A helical minibinder against a Bacteroidota glycosyltransferase

The surface that the binder covered lay near the C-terminus of the target, a Bacteroidota glycosyltransferase involved in cell wall biosynthesis. It consisted of helices rich in aromatic and aliphatic side chains, together with a short loop.

Target sequence: MENTNDNSGLVSIITPVYNASRFLEKTAESVFKQTYTNWEWVLVDDCSTDNSWEILTSLQKQDSRIKVFKNIENLKSGKTRNFAIKKANGTYIAFLDSDDLWHPEKLSIQIAFMINNGYNFTHTSYGYVDEEGNTIKSTFRVNKKVTYFDLLKRTEISCLTAVYNANEIGKFYMSEHARKQDYALWLAILKSGTPSFGIYQELAYYRQVKNSATSKKYKLILKHISFLKETQNFSTIKALYYTSYWMINGFVRYFLK

Starting binder: HKRFDWEKVPIEDFTEANKQEAVAEFLEDKELFEDGMKMFKRVFKKYNRMLRTAKLSKEQREAIEDFLRLMRRQEKMLKKAYKKAKAVYDELQ

Predicted complex (target, then binder):
């Protein structure tokens, strides 16, 4: 029994892996650099066709906190995350995609924030890096508190920043019905009555891969309306109402960039 | 758990429970509709003023114009959805 681990609470880091060989080792470096050491890292290879699996098995040999699994068929990121969540033993569930980065103090700051305030769901501000890992001048700043109704009006909680206390609120799983599976997960936690509290400090870095889909914005709006109707059981009026706020908040962030 | 989708059922086939659910839903949605109309009015006022008075690059002007075009579509869809729901509500009275 690890007395230090029991006192600080174990963090289960959830990472789906699919053809991640390009960035996975840099993501791993950011996990090894965490000043909070009481973590386990649950990585699930979703039937990769590159050398991702070899990287994963190498990582597991390096550190006993790393737990690696492999899907026998490609299940996509949502189901793969759900498998990892089921394997998690931590008090806290944290999420990190295989191409993103964490600030070295991310877990230390975020877990202390949760303990000191009695918070069960939190997220952070985050920055951006390019494909080479260089900082891009742009920060997504988060609000102090986010409720279910707040999140219906804007996408604020990003997967790489979220941590919840599974011992207090139970485990939550991604919906297979939605393209925005993380957003649906956050809405489910918030709807249960657990607000999310934001840390203003930039503690994570989203890797931008060059792929400017100026794809038809109208189709994205229609998909969002459908998402709300399907996952939140909304009427057409209610879905249109919240989608309209989502559009405004997305435009304001873009325009102020 | 799943809401009654009155849009897919002829009104003559509503059960009494379905009627009560549709009425309650409309009363809640009416509040959202009214707030939404106020929100669209504020958005159009703010950004049309910005197009007239602010020093904007060509890219900024085009972004605002495109946004307003999309918001006009949203307003029309919300008005249409409200009209349909109100017609059903009025029939149930």
């Amino acid at each position: 029994m690890e007395n230090t681990n029991d006192n600080s609470g174990l963090v289960s880091i959830i990472t789906p892996v699919y053809n991640a060989s390009r960035f996975l080792e840099k993501t791993a470096e950011s996990v090894f650099k965490q000043t909070y050491t009481n973590w386990e890292w649950v990585l699930v290879d979703d039937c990769s066709t590159d050398n991702s699996w070899e990287i994963l098995t190498s990582l597991q040999k390096q550190d006993s906190r790393i737990k690696v699994f492999k899907n026998i068929e490609n299940l996509k990121s949502g189901k793969t995350r759900n498998f990892a969540i089921k394997k998690a033993n931590g008090t806290y569930i944290a999420f990190l995609d295989s191409d993103d980065l964490w600030h070295p103090e991310k877990l230390s700051i975020q877990i202390a924030f949760m303990i000191n305030n009695g918070y069960n769901f939190t997220h952070t501000s985050y920055g951006y890096v390019d494909e080479e890992g260089n900082t891009i001048k742009s920060t997504f700043r988060v609000n102090k508190k986010v409720t279910y109704f707040d999140l219906l009006k804007r996408t604020e909680i990003s997967c790489l920043t979220a941590v919840y206390n599974a011992n207090e609120i139970g485990k939550f799983y991604m919906s297979e019905h939605a393209r925005k599976q993380d957003y649906a997960l956050w809405l489910a936690i918030l709807k249960s009555g657990t607000p999310s509290f934001g840390i203003y400090q930039e503690l994570a870095y989203y890797r931008q891969v060059k792929n400017s889909a100026t794809s038809k914005k109208y189709k994205l709006i229609l998909k969002h309306i459908s998402f709300l109707k399907e996952t939140q059981n909304f009427s057409t009026i209610k879905a249109l109402y919240y989608t309209s706020y989502w559009m405004i908040n997305g435009f304001v962030r873009y325009f102020l960039k | 758990h799943k809401r009654f989708d009155w849009e897919k059922v002829p009104i003559e086939d509503f059960t009494e429970a379905n009627k009560q659910e549709a009425v309650a839903e409309f009363l809640e949605d009416k509040e959202l509709f009214e707030d939404g109309m106020k929100m669209f009015k504020r958005v159009f006022k703010k950004y049309n003023r910005m197009l007239r008075t602010a020093k904007l690059s060509k890219e900024q002007r085009e972004a605002i114009e495109d946004f307003l075009r999309l918001m006009r579509r949203q307003e029309k869809m919300l008005k249409k959805a409200y009209k349909k729901a109100k017609a059903v509500y009025d029939e149930l009275q």

All structures and binding effects here were computed rather than measured, and could be mistaken. Every substitution was made in the 93-residue binder, and residues numbered above 200 belong to the target.

Round 1 put threonine in place of Phe40, valine in place of Arg42 and asparagine in place of Gln74, and the model indicated unaltered binding. Position 40 lost its contact with the target's Ser244, while the shorter amide at 74 still hydrogen-bonded to Ser244 and the Leu240 backbone. The starting binder remained the best design so far.

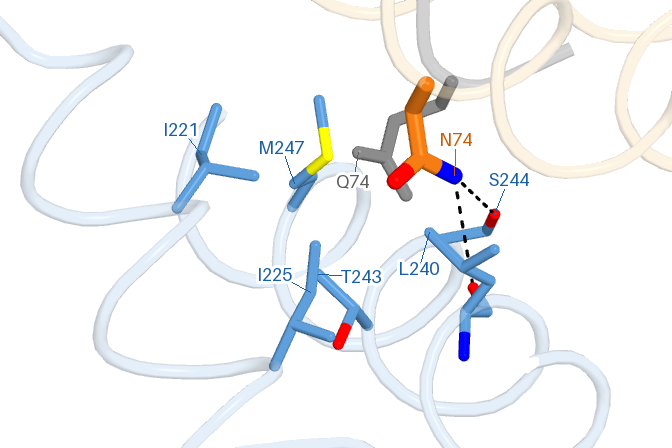
Asparagine in place of Gln74 near the target's Leu240, Ser244 and Met247, with the old side chain gray, the new one orange and target residues blue. In every panel, a dashed line is a polar contact in that particular model; only those that persist from model to model count as bonds in the text.

In round 2, the predicted outcome of arginine in place of Glu25 and isoleucine in place of Ala81 was no change. Isoleucine reached the target's Thr236 and Ile237. Arg25 hydrogen-bonded to the Asn233 backbone, but the binder's Arg3 let go of that residue, so gains and losses may have cancelled.

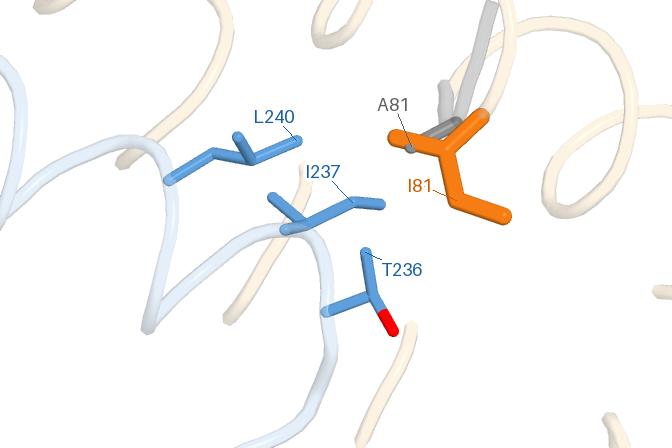
Isoleucine in place of Ala81, with the target's Thr236, Ile237 and Leu240.

The round 3 variant, with valine in place of Glu7, asparagine in place of Asp29 and tyrosine in place of Phe67, kept its predicted affinity. Valine gave up a hydrogen bond to the target's Thr236. The other substitutions were conservative: Asn29 still bonded to Ser235, and Tyr67 still lay against Ile248 and Phe251.

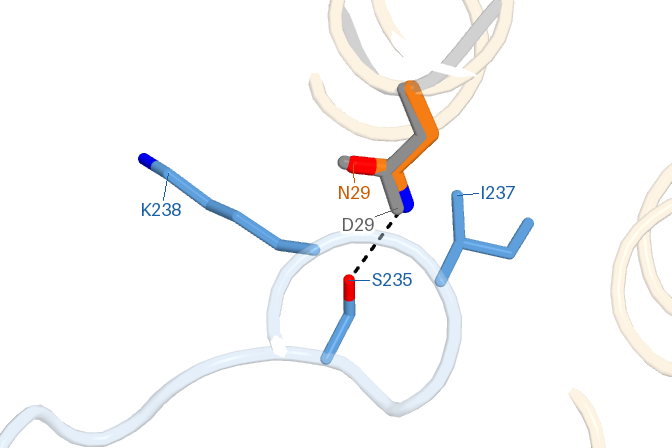
Asparagine in place of Asp29, with the target's Ser235, Ile237 and Lys238.

Model output for round 4, glutamine in place of Glu7 and arginine in place of Leu32, showed similar binding. The Thr236 hydrogen bond again disappeared, suggesting it was dispensable. Arg32 touched the target's Tyr241 but left Lys238, a like charge, which paired with the binder's Asp29.

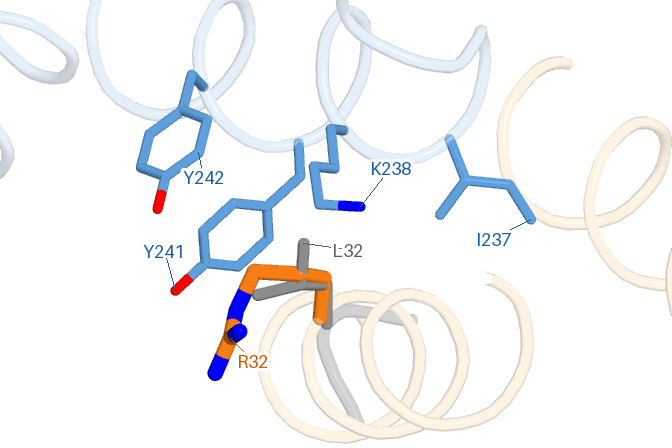
Arginine in place of Leu32, with the target's Lys238, Tyr241 and Tyr242.

Round 5 brought tryptophan in place of Phe67, histidine in place of Arg73 and glutamine in place of Met77, with no change in predicted engagement. All retained their target neighbors. The indole NH of tryptophan added a hydrogen bond to the Met247 backbone, without evident benefit.

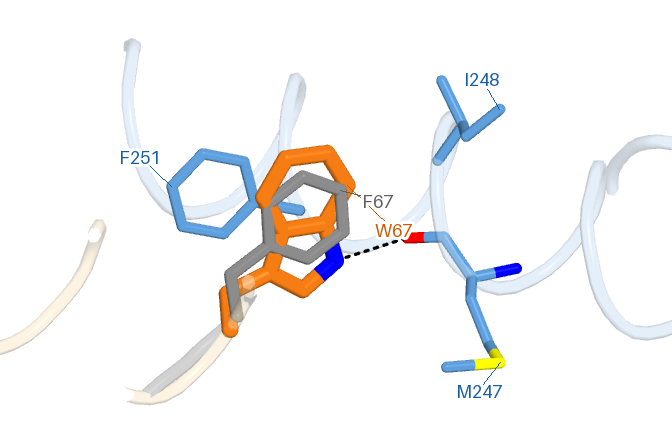
Tryptophan in place of Phe67, with the target's Met247, Ile248 and Phe251.

With leucine in place of Arg3, alanine in place of Asp29 and asparagine in place of Ala63, the round 6 variant held its computed affinity. The binder's N-terminus largely released the target's loop, and Ala29 could not hydrogen-bond to Ser235. These polar contacts apparently mattered little.

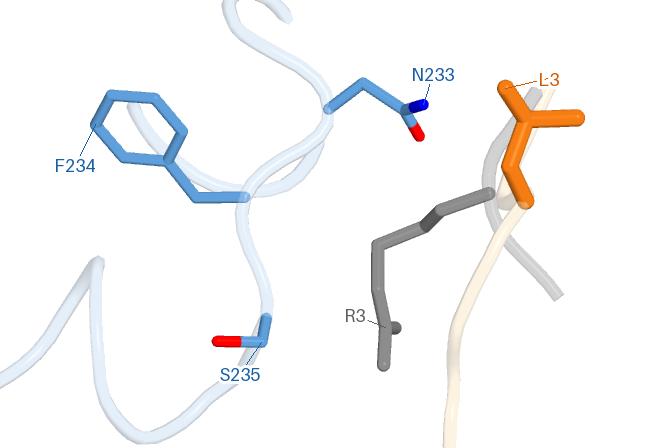
Leucine in place of Arg3, with the target's Asn233, Phe234 and Ser235.

For round 7, aspartate in place of Glu25 and lysine in place of Met71, the model left binding essentially unaltered. Asp25 fell short of the target's Ser235. Lys71 left Met247, stayed against Ile248 and hydrogen-bonded to the Ser244 backbone, while the binder's Gln74 lost its hydrogen bonds.

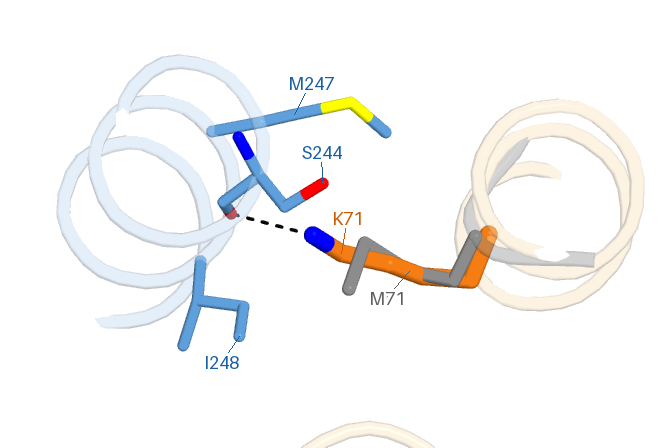
Lysine in place of Met71, with the target's Ser244, Met247 and Ile248.

In round 8, tyrosine in place of Arg42 and alanine in place of Leu56 made no difference to predicted engagement. Arg42 had only grazed the target's Tyr245, and neither new side chain made a lasting contact. The starting binder was still the best design so far.

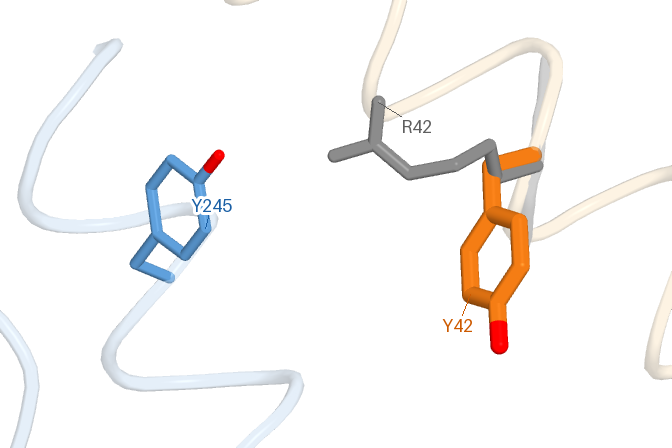
Tyrosine in place of Arg42, with the target's Tyr245.

The round 9 variant, with aspartate in place of Leu70 and asparagine in place of Gln74, gained greatly in predicted affinity. Position 70 stayed against the target's Ile221 and traded Lys217 for Tyr218. Asn74 kept the Ser244 hydrogen bond and exchanged the one to the Leu240 backbone for one to Tyr218. Since asparagine had brought no gain in round 1, aspartate or the pairing may have been responsible. A carboxylate might suit the nearby Lys217, although no salt bridge appeared. This became the best design so far.

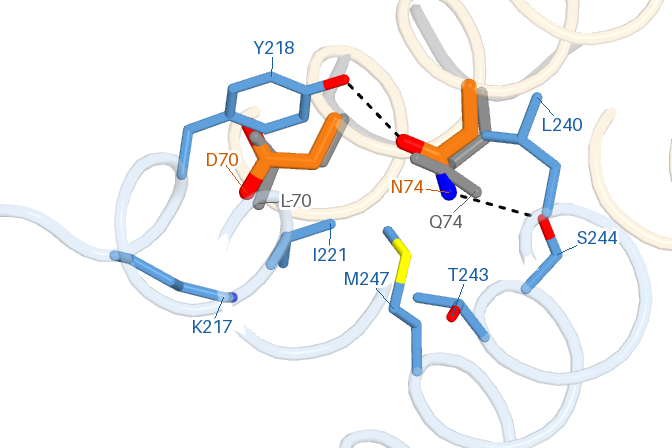
Aspartate in place of Leu70 and asparagine in place of Gln74, with the target's Lys217, Tyr218, Ile221 and Ser244.

Model output for round 10, arginine in place of Asp35, leucine in place of Asp70 and lysine in place of Arg73, showed severely impaired binding. Arg35 lost aspartate's hydrogen bonds to the target's Tyr241 and Tyr245. Lys73 stayed against Tyr218 and Leu70 regained Lys217, but Asn74 no longer bonded to Tyr218. Removing either aspartate could have been costly, and the variant was discarded.

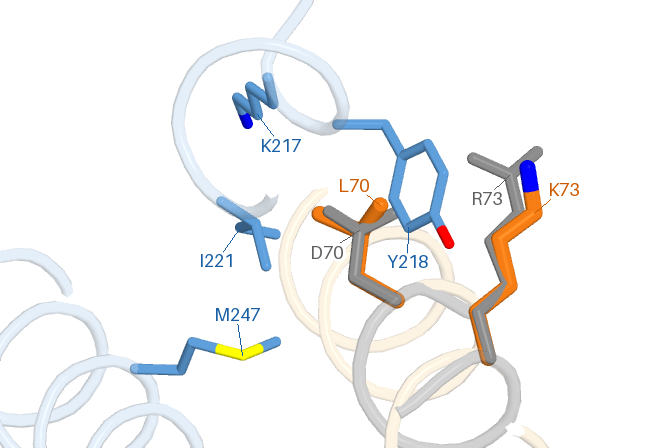
Leucine in place of Asp70 and lysine in place of Arg73, with the target's Lys217, Tyr218 and Ile221.

In round 11, the computed outcome of histidine in place of Phe67 and glutamate in place of Ala81 was no change. The smaller ring left the target's Ile248 but kept Phe251, which the binder's Ala63 now also met. Glu81 touched Thr236, as alanine had. The round 9 design stood.

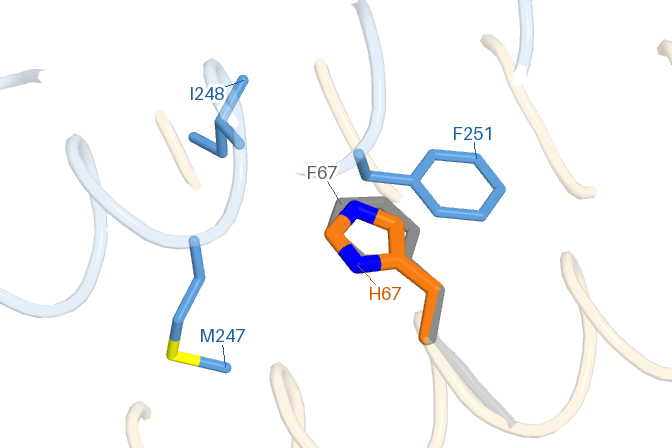
Histidine in place of Phe67, with the target's Met247, Ile248 and Phe251.

The round 12 variant, with tyrosine in place of Leu32, histidine in place of Phe67 and arginine in place of Met77, gained predicted affinity. Tyr32 kept the target's Lys238 and Tyr241 and extended to Tyr242, plausibly because a broad ring suits aromatic neighbors. His67 behaved as before, and Arg77 kept Leu240 but left Leu222. The binder's Arg42 took over from Asp35 in bonding to Tyr245, while contacts with Tyr218 fell away. No single substitution could be credited, and all were carried into the new best design so far.

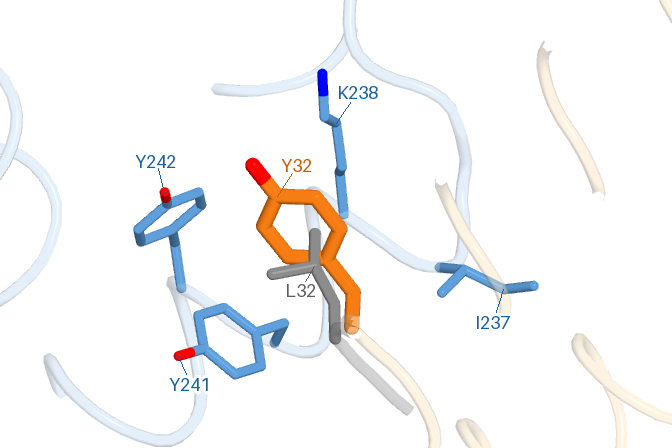
Tyrosine in place of Leu32, with the target's Lys238, Tyr241 and Tyr242.

For round 13, tyrosine in place of Leu27, leucine in place of Tyr32 and glutamine in place of Asn74, the model indicated unaltered binding. Position 27 stayed clear of the target, Leu32 gave up Tyr242, and Gln74 recovered the bond to the Leu240 backbone. Neither Tyr32 nor Asn74 therefore seemed essential, though the round 12 design was retained.

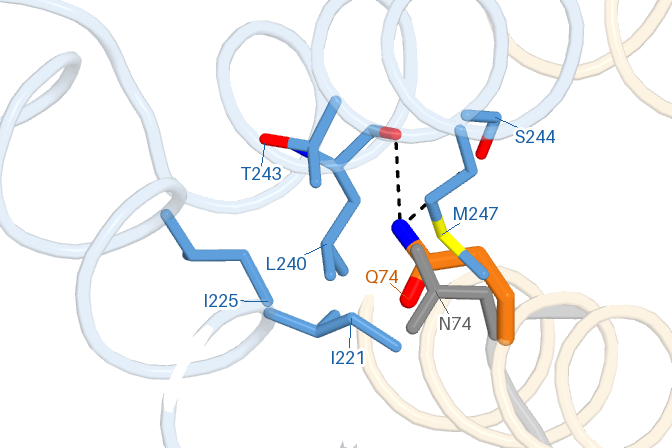
Glutamine in place of Asn74, with the target's Leu240, Ser244 and Met247.

In round 14, the predicted outcome of methionine in place of Asp29, alanine in place of Tyr47 and methionine in place of Ala63 was a large loss. The binder shifted on the target. Met29 lacked the Ser235 hydrogen bond, but alanine there had been tolerated. Likelier causes were the removal of a ring from beside Phe251, or the long Met63, which met Tyr254 and Phe255 instead of Phe251. The substitutions were dropped.

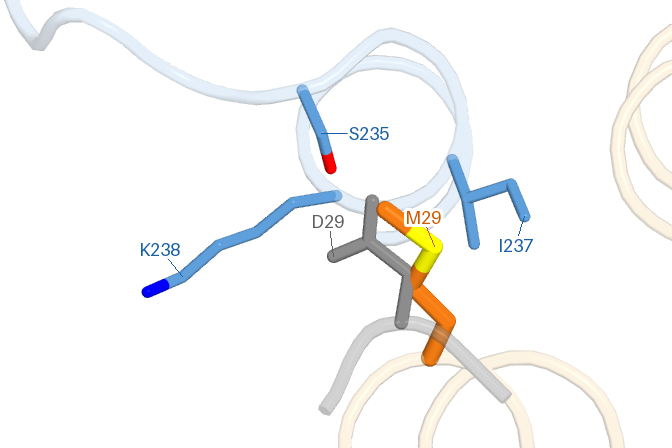
Methionine in place of Asp29, with the target's Ser235, Ile237 and Lys238.

The round 15 variant, with proline in place of Glu28 and glutamate in place of Ile64, lost much of its predicted affinity. Proline removed a salt bridge to the target's Lys238 and may have strained the first helix. Ile64 had nestled against Phe251 and Phe255, whereas glutamate only brushed Phe255, probably because a charge suits that oily surface poorly. Either substitution could have done the damage.

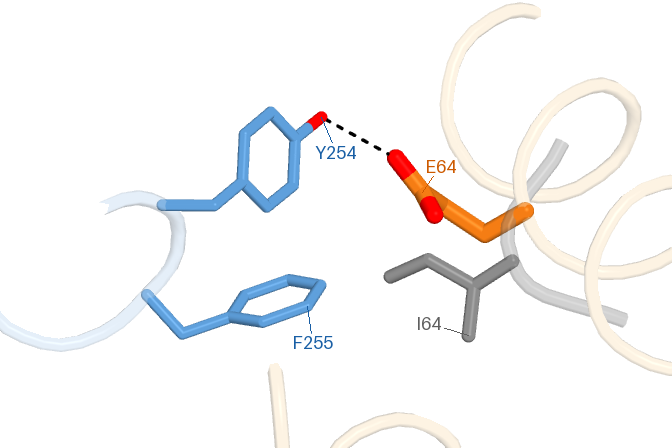
Glutamate in place of Ile64, with the target's Tyr254 and Phe255 and the old binder laid onto the new pose.

The best design overall came from round 12 and carried Tyr32, His67, Asp70, Asn74 and Arg77. It was predicted to bind far better than the start, with a confidently modelled interface.

Final binder: HKRFDWEKVPIEDFTEANKQEAVAEFLEDKEYFEDGMKMFKRVFKKYNRMLRTAKLSKEQREAIEDHLRDMRRNEKRLKKAYKKAKAVYDELQ

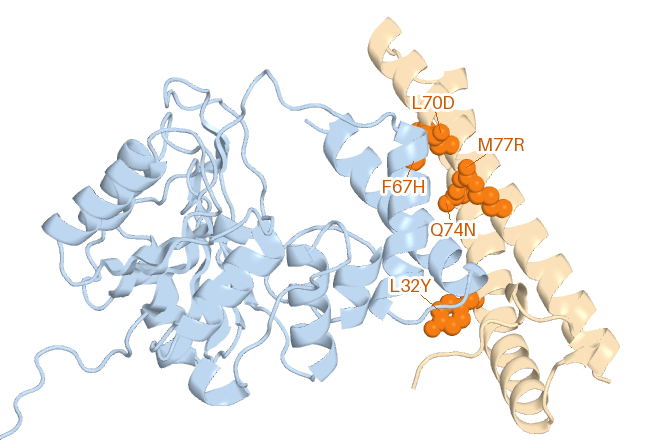
The final complex, with the target pale blue, the binder pale orange and side chains that differ from the start as orange spheres.

The predictions favored hydrophobic cover for the target's Ile248, Phe251 and Phe255, supplied by the binder's Met39, Val43, Tyr47, Met50, Ala63 and Ile64, with varied rings accepted at 67. Toward the middle they favored aspartate at 70 beside the target's Ile221, an amide at 74 bonding to Ser244, and Asp35 bonding to Tyr241. Tyrosine or leucine served at 32, and Glu28 complemented the target's Lys238. Contacts from the binder's N-terminus appeared negotiable.

The changes to avoid, each seen only alongside others, were a positive charge at 35, a return to leucine at 70, loss of the ring at 47, a long side chain at 63, a charge at 64 and proline within the first helix.